User: The target is a ferritin-like diiron domain-containing protein from unclassified Cyanobacteriota, possibly just one domain of it. How does this 91-residue minibinder sit on it?

Target: MPTGTRVQEVVSNLEYDWLTVMHNKAEAIQAYDKYMQDARDANSQECVDLFTQLKQTEMEQIQEIRKHLMKTMSQS

Starting design: DRRRRFRAPDGVEVEVTPDYTEARFRGDRPAAVEAAILFFEARVLDGYPSDLTITAAAEGRVDVTVEVDDPSVDERTVLRSLAELGAEPVD

The two are predicted to dock like this:
Amino acid sequence: MPTGTRVQEVVSNLEYDWLTVMHNKAEAIQAYDKYMQDARDANSQECVDLFTQLKQTEMEQIQEIRKHLMKTMSQS
Amino acid sequence: DRRRRFRAPDGVEVEVTPDYTEARFRGDRPAAVEAAILFFEARVLDGYPSDLTITAAAEGRVDVTVEVDDPSVDERTVLRSLAELGAEPVD
């Protein structure tokens, strides 16, 4: 979750929402690294593989949000 | 302790705290936001819990701050990420 001071004249509400989504996805990535270790400890390669796929999906979505923000911020 | 300074592409100024837990990217809104998000992505991929915030700076510029919530963050990983962004030390 983004923290600290937010000034409306710096970002729009929609831009802030996208940054918030990005931050939530980054937190999920951190959690999946921990969950993959738990899956290894449980000898479940299937769960390791699924958490790995979930992590990759989150990272790809962060990159798409960045590309979107760069397009829209460059137009303003 | 003195903050470490870098200059990144598109006129972005970067300051990093001596313990490497905080990097501030100052510049025009698109350039500073992009550099900070790329740096944030790298911190996350390196396994560090991180936060990104944006505030106003002088003359219509912005400050985008990336803070690592882990005191064990390693100088080498931070410097590598800055170099990959094209940021060069300023003395």

Expert: All structures and outcomes here are predictions, and real binding may differ. The binder lays its first helix across the target's helices. Binder V33, I37, F40, V44 and L45 cover a largely nonpolar stretch including target M22, A26, I29, M59, M70 and M73. Salt bridges join binder R29 to target E15 and binder E41 to target R66, while the binder's strand residues I54 and V62 meet target V10.

This design is the parent sequence until a candidate outranks it.

User: What does I37Y do?

Expert: It ranks far worse. Binder I37 lies against target M22 and R66, whereas the tyrosine candidate cannot be placed reliably. A rigid aromatic ring may be too bulky here.

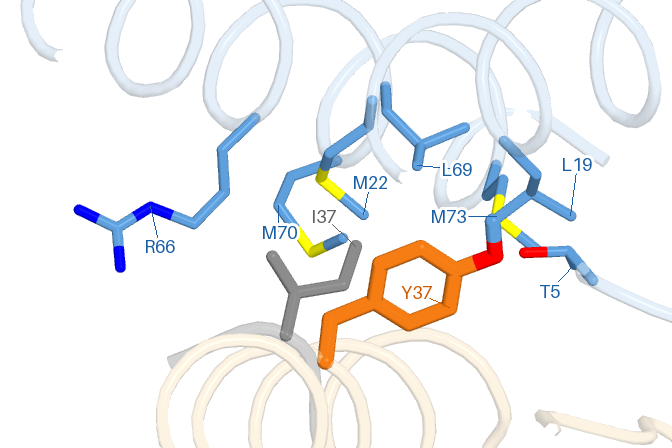
Binder change I37Y near target M22 and R66, with the old side chain gray, the new one orange and target residues blue. These views use one predicted model apiece and draw its polar contacts as dashes; a bond that most other predictions lack is treated as absent in the text.

User: And V62L?

Expert: Far worse, too. The valine touches target V10, and with leucine the docking becomes uncertain. Its different branching may fit poorly, though both are hydrophobic.

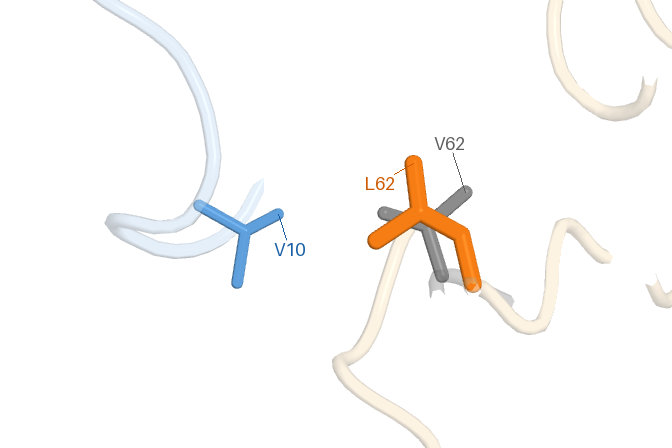
V62L beside target V10.

User: What about A56L, on the neighboring strand?

Expert: This candidate ranks far worse. Leucine rests on target V10, which alanine only grazes, but the binder's helix contacts rearrange. Target L19 and Q63 gain partners, while V33, F40 and E41 lose target M70, H23 and I62 respectively. That disturbance may outweigh the local gain.

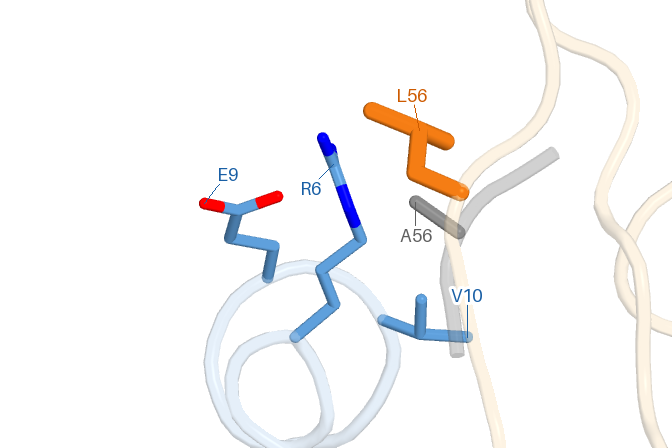
A56L with target R6, E9 and V10.

User: Suppose I37V, E41D, P49F and A56S come together.

Expert: The ranking is far worse, and no dependable arrangement emerges. Shorter side chains at 37 and 41 might struggle to reach target M22 and R66, but the changes cannot be judged separately.

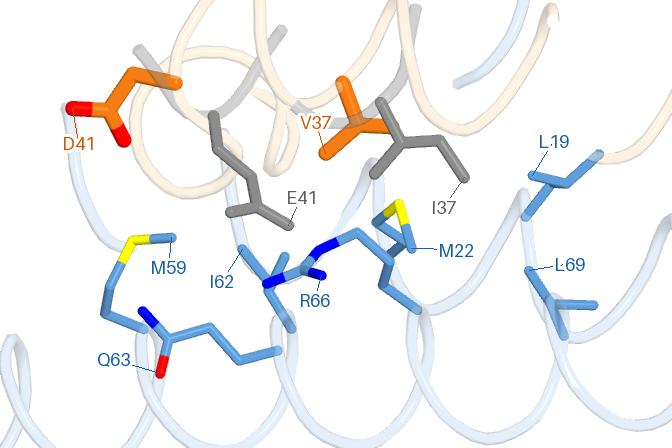
E41D and I37V laid onto the parent's pose, near target M22, I62 and R66.

User: How does L52D fare?

Expert: It ranks far worse. Binder L52 only brushes target P2, T3, L19 and H23, yet aspartate leaves the complex ill-defined. A charge may be costly in a sheltered spot, or may unsettle the binder's strand.

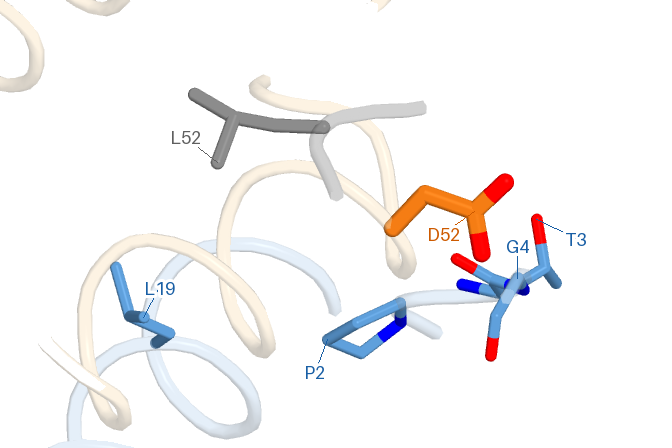
L52D laid onto the parent's pose, near target P2, T3 and L19.

User: What happens with L38F?

Expert: The result is far worse. Leucine leans on target R66, and phenylalanine yields no trustworthy placement. The ring may crowd an arginine that binder I37 and E41 also contact.

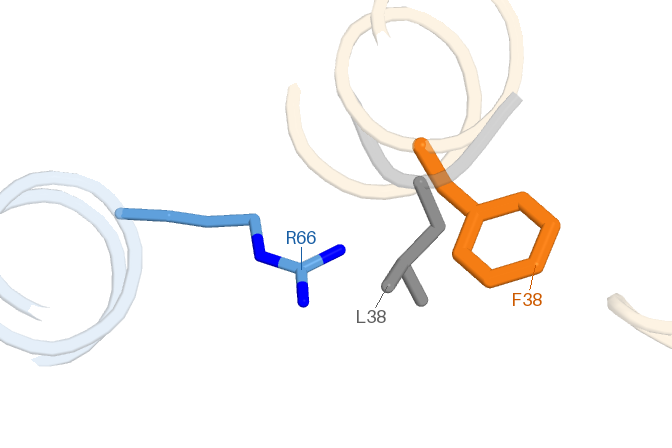
L38F beside target R66.

User: Take R29K, P30V, E41L and G47T.

Expert: Together they rank worse. K29 keeps the salt bridge to target E15 and reaches V10 and V11, but leaves M73, which V30 still touches. T47 stays peripheral. L41 retains target I62 and R66 but loses M59 and the salt bridge, a plausible though unisolated cost.

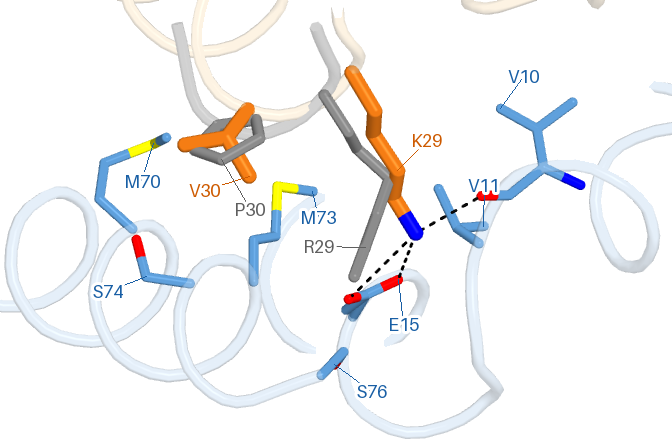
R29K and P30V near target V10, E15 and M73.

User: And I37V alone?

Expert: It ranks worse. Valine still meets target M22 and R66, but binder R29, E41 and V62 lose their contacts with target M73, I62 and V10 respectively. The smaller side chain may seat the binder less snugly.

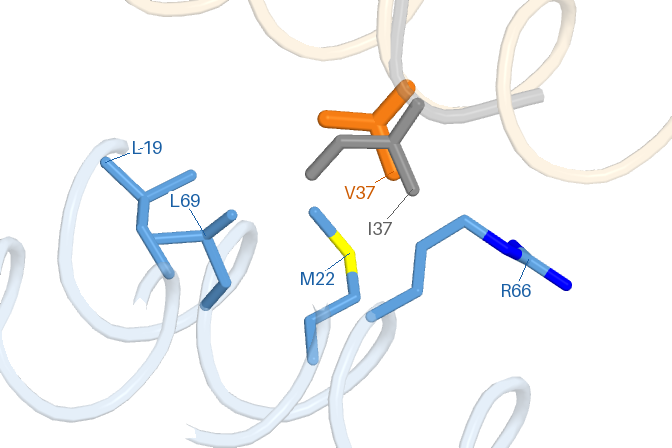
I37V with target L19, M22 and R66.

User: What does V62M give?

Expert: A worse ranking. Methionine keeps target V10, but binder I54 loses it, and F40 parts from target H23. Methionine's flexibility might explain why it costs less than leucine, though neither matches valine.

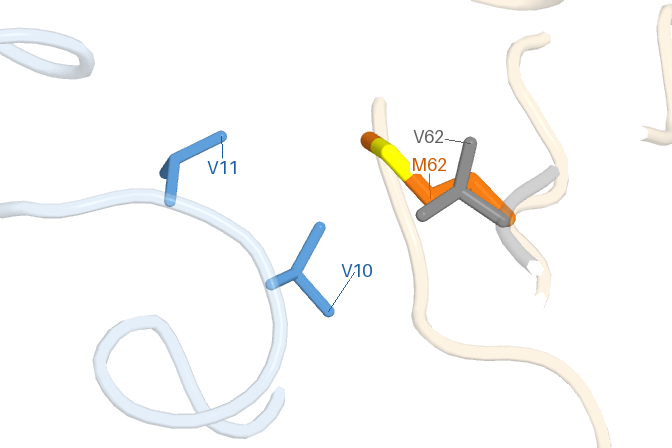
V62M beside target V10 and V11.

User: How about L38R, G47A, D51E and V62A?

Expert: That combination ranks far worse, and the binder shifts. R38 puts a positive charge beside target R66, probably unfavorably. A47 gains target Q30, but E51 has no lasting partner, A62 loses V10, and R29 abandons its salt bridge to E15. No single cause is isolated.

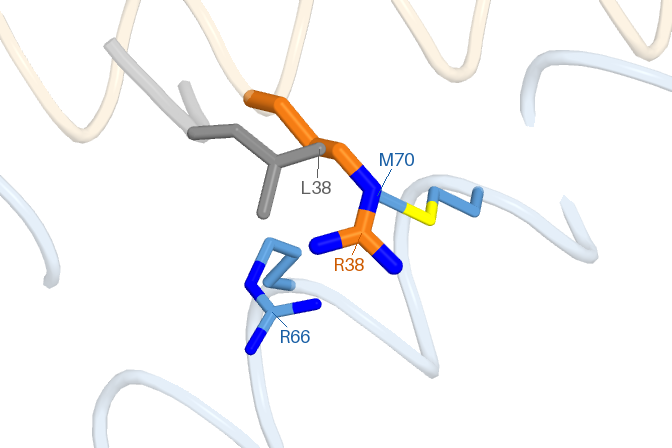
L38R with target R66 and M70.

User: Consider P30A, E34Y, E41L and I54V.

Expert: These rank far worse. The binder moves, with Y34 trading target M70 for E15, W18 and L69. V54 gains a backbone hydrogen bond to target T3, but L41 cannot form a salt bridge with R66, and binder positions 29, 30 and 33 all leave M73. The new contacts apparently do not compensate.

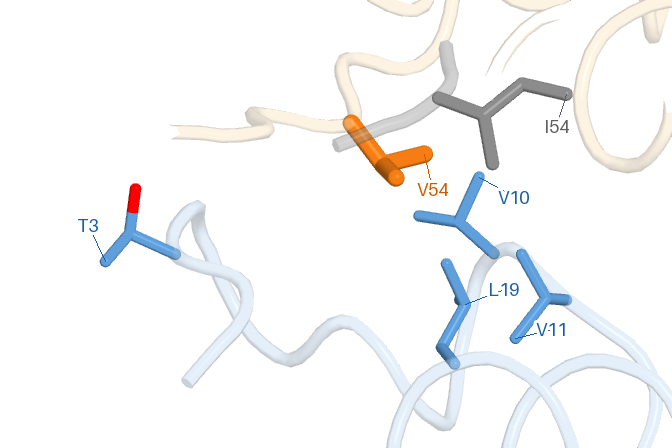
I54V near target T3, V10 and L19.

User: What about F40N?

Expert: It ranks about the same, so the parent sequence stays. The ring's contacts with target M22, H23 and A26 give way to a hydrogen bond with H23. The binder shifts, and E34 replaces E41 as the salt-bridge partner of target R66. These exchanges may roughly balance.

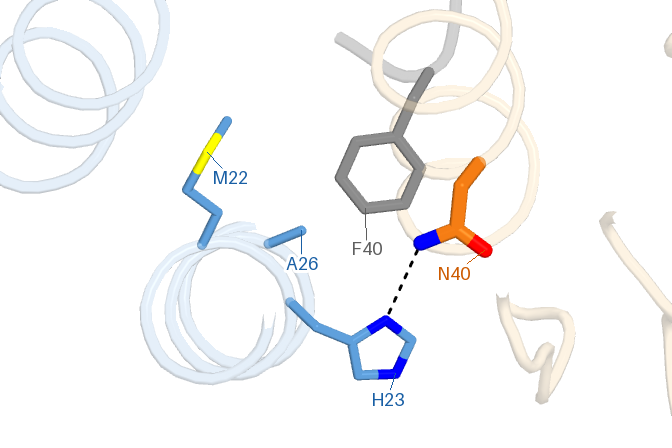
F40N with target M22, H23 and A26.

User: And R29S, F40Y, E41M and D51L?

Expert: The candidate ranks far worse, with its position unresolved. It removes the binder charges that pair with target E15 and R66, which may matter, although the other changes could contribute.

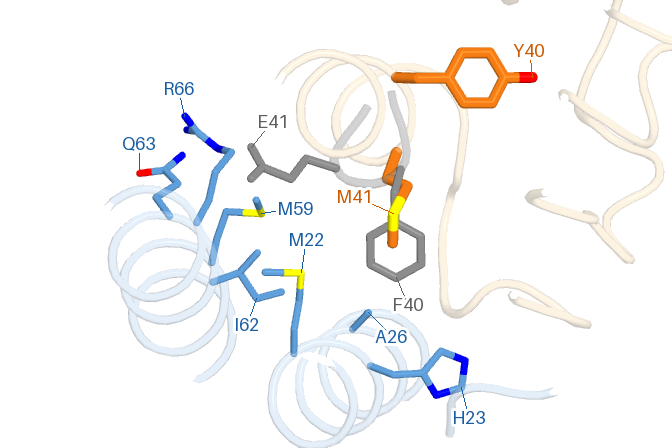
E41M and F40Y laid onto the parent's pose, near target H23, I62 and R66.

User: What does L45F do?

Expert: It ranks better and becomes the parent sequence. Leucine reaches only target M59, while phenylalanine also contacts I29, I62 and Q63. The broad ring appears to fill a mostly hydrophobic patch that leucine leaves partly uncovered.

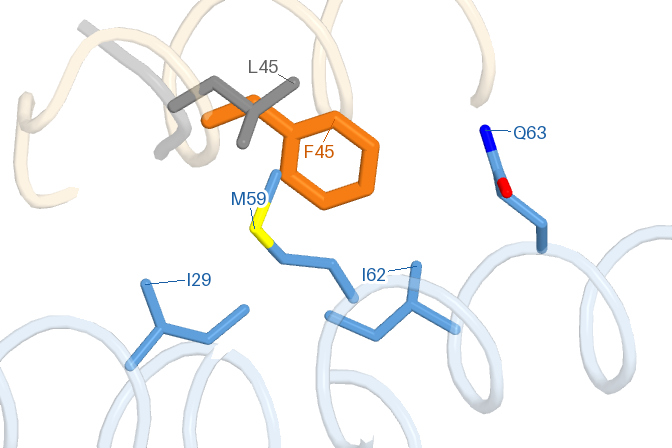
L45F with target I29, M59, I62 and Q63.

User: On that parent, what about R29I, I37W, F40I and F45L?

Expert: They rank far worse, without a credible docking. The set removes the charge facing target E15, undoes F45 and puts a large ring at 37, where tyrosine also fares poorly. Any of these might be responsible.

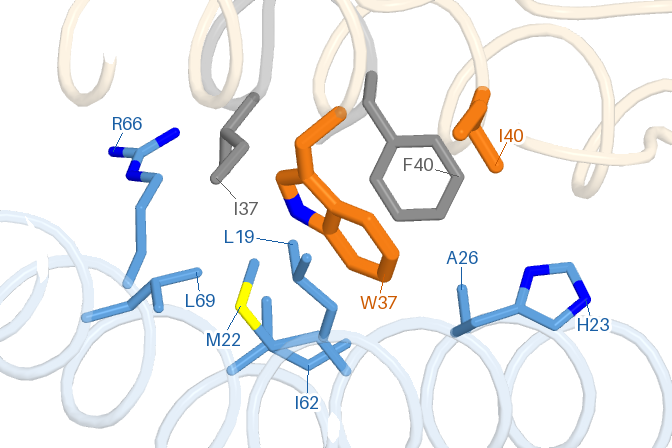
I37W and F40I near target M22, H23 and R66.

User: How do F45E, G47S, Y48Q and I54M fare?

Expert: Far worse than the parent sequence, and the placement is uncertain. Glutamate seems ill-suited to target I29, M59 and I62, though I54M also alters a contact with V10, and the loop changes lie near Q30.

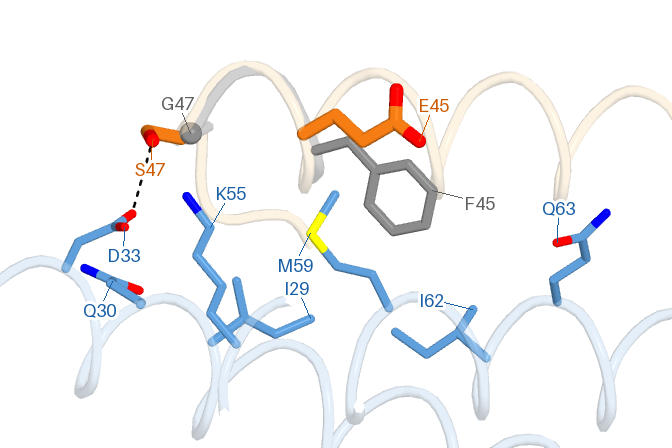
F45E and G47S near target I29, Q30 and M59.

User: What of I37Y, E41Q, G47Q and P49E?

Expert: This ranks far worse, with no reliable geometry. I37Y is damaging alone in the starting design and may suffice here. Q41 also lacks the charge for target R66, and E49 replaces a proline resting on target Q30.

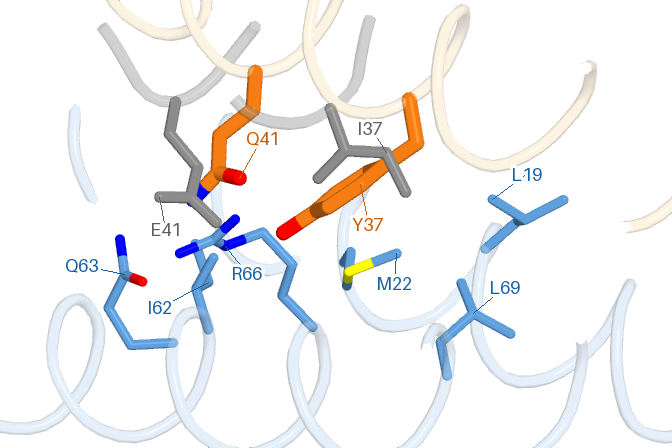
I37Y and E41Q near target M22, I62 and R66.

User: And D1S, P30A, I37L and L85V?

Expert: The candidate ranks better and replaces the parent sequence. L37 keeps target M22 and R66 and adds L19, while binder F40 loses M22. A30 only skims the target, and positions 1 and 85 have no steady contact before or after. Leucine's reach is a plausible explanation, but no candidate isolates it.

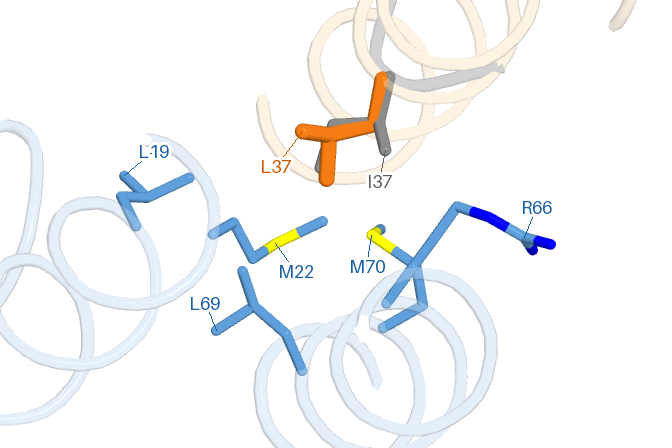
I37L with target L19, M22 and R66.

User: Which design comes out on top, and what does this target want?

Expert: The best carries L45F plus D1S, P30A, I37L and L85V. It ranks far better than the start, with a confidently predicted interface.

Final design: SRRRRFRAPDGVEVEVTPDYTEARFRGDRAAAVEAALLFFEARVFDGYPSDLTITAAAEGRVDVTVEVDDPSVDERTVLRSLAEVGAEPVD

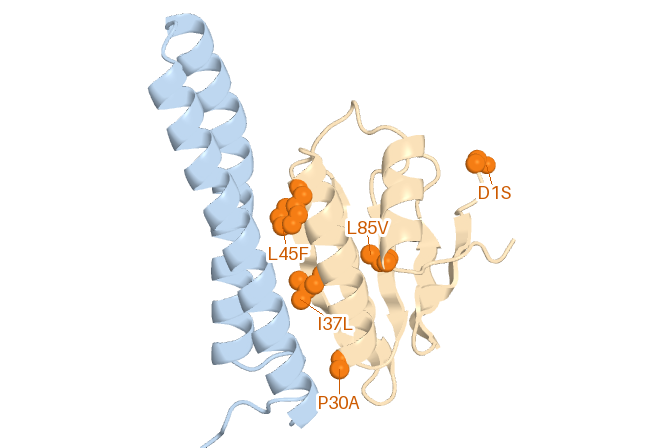
The final complex, with the target pale blue, the binder pale orange and side chains differing from the start as orange spheres.

The predictions favor a largely hydrophobic helix face with well-placed charges. Binder position 45 suits phenylalanine, against target I29, M59, I62 and Q63. Position 37 suits a medium aliphatic side chain, leucine or isoleucine, against target M22 and R66. Binder V33 covers target M70 and M73, and V44 covers A26 and I29, with a backbone hydrogen bond to Q30. Binder R29 and E41 pair with target E15 and R66, though their value is inferred only from combined changes. On the strands, I54 and V62 meet target V10. Position 40 is more forgiving, accepting asparagine with a shifted pose.

The predictions disfavor tyrosine or valine at binder position 37, phenylalanine at 38, aspartate at 52, and leucine at 56. At 62, valine outranks both longer replacements. Less certainly, they argue against a positive charge beside target R66 or a negative one at binder position 45.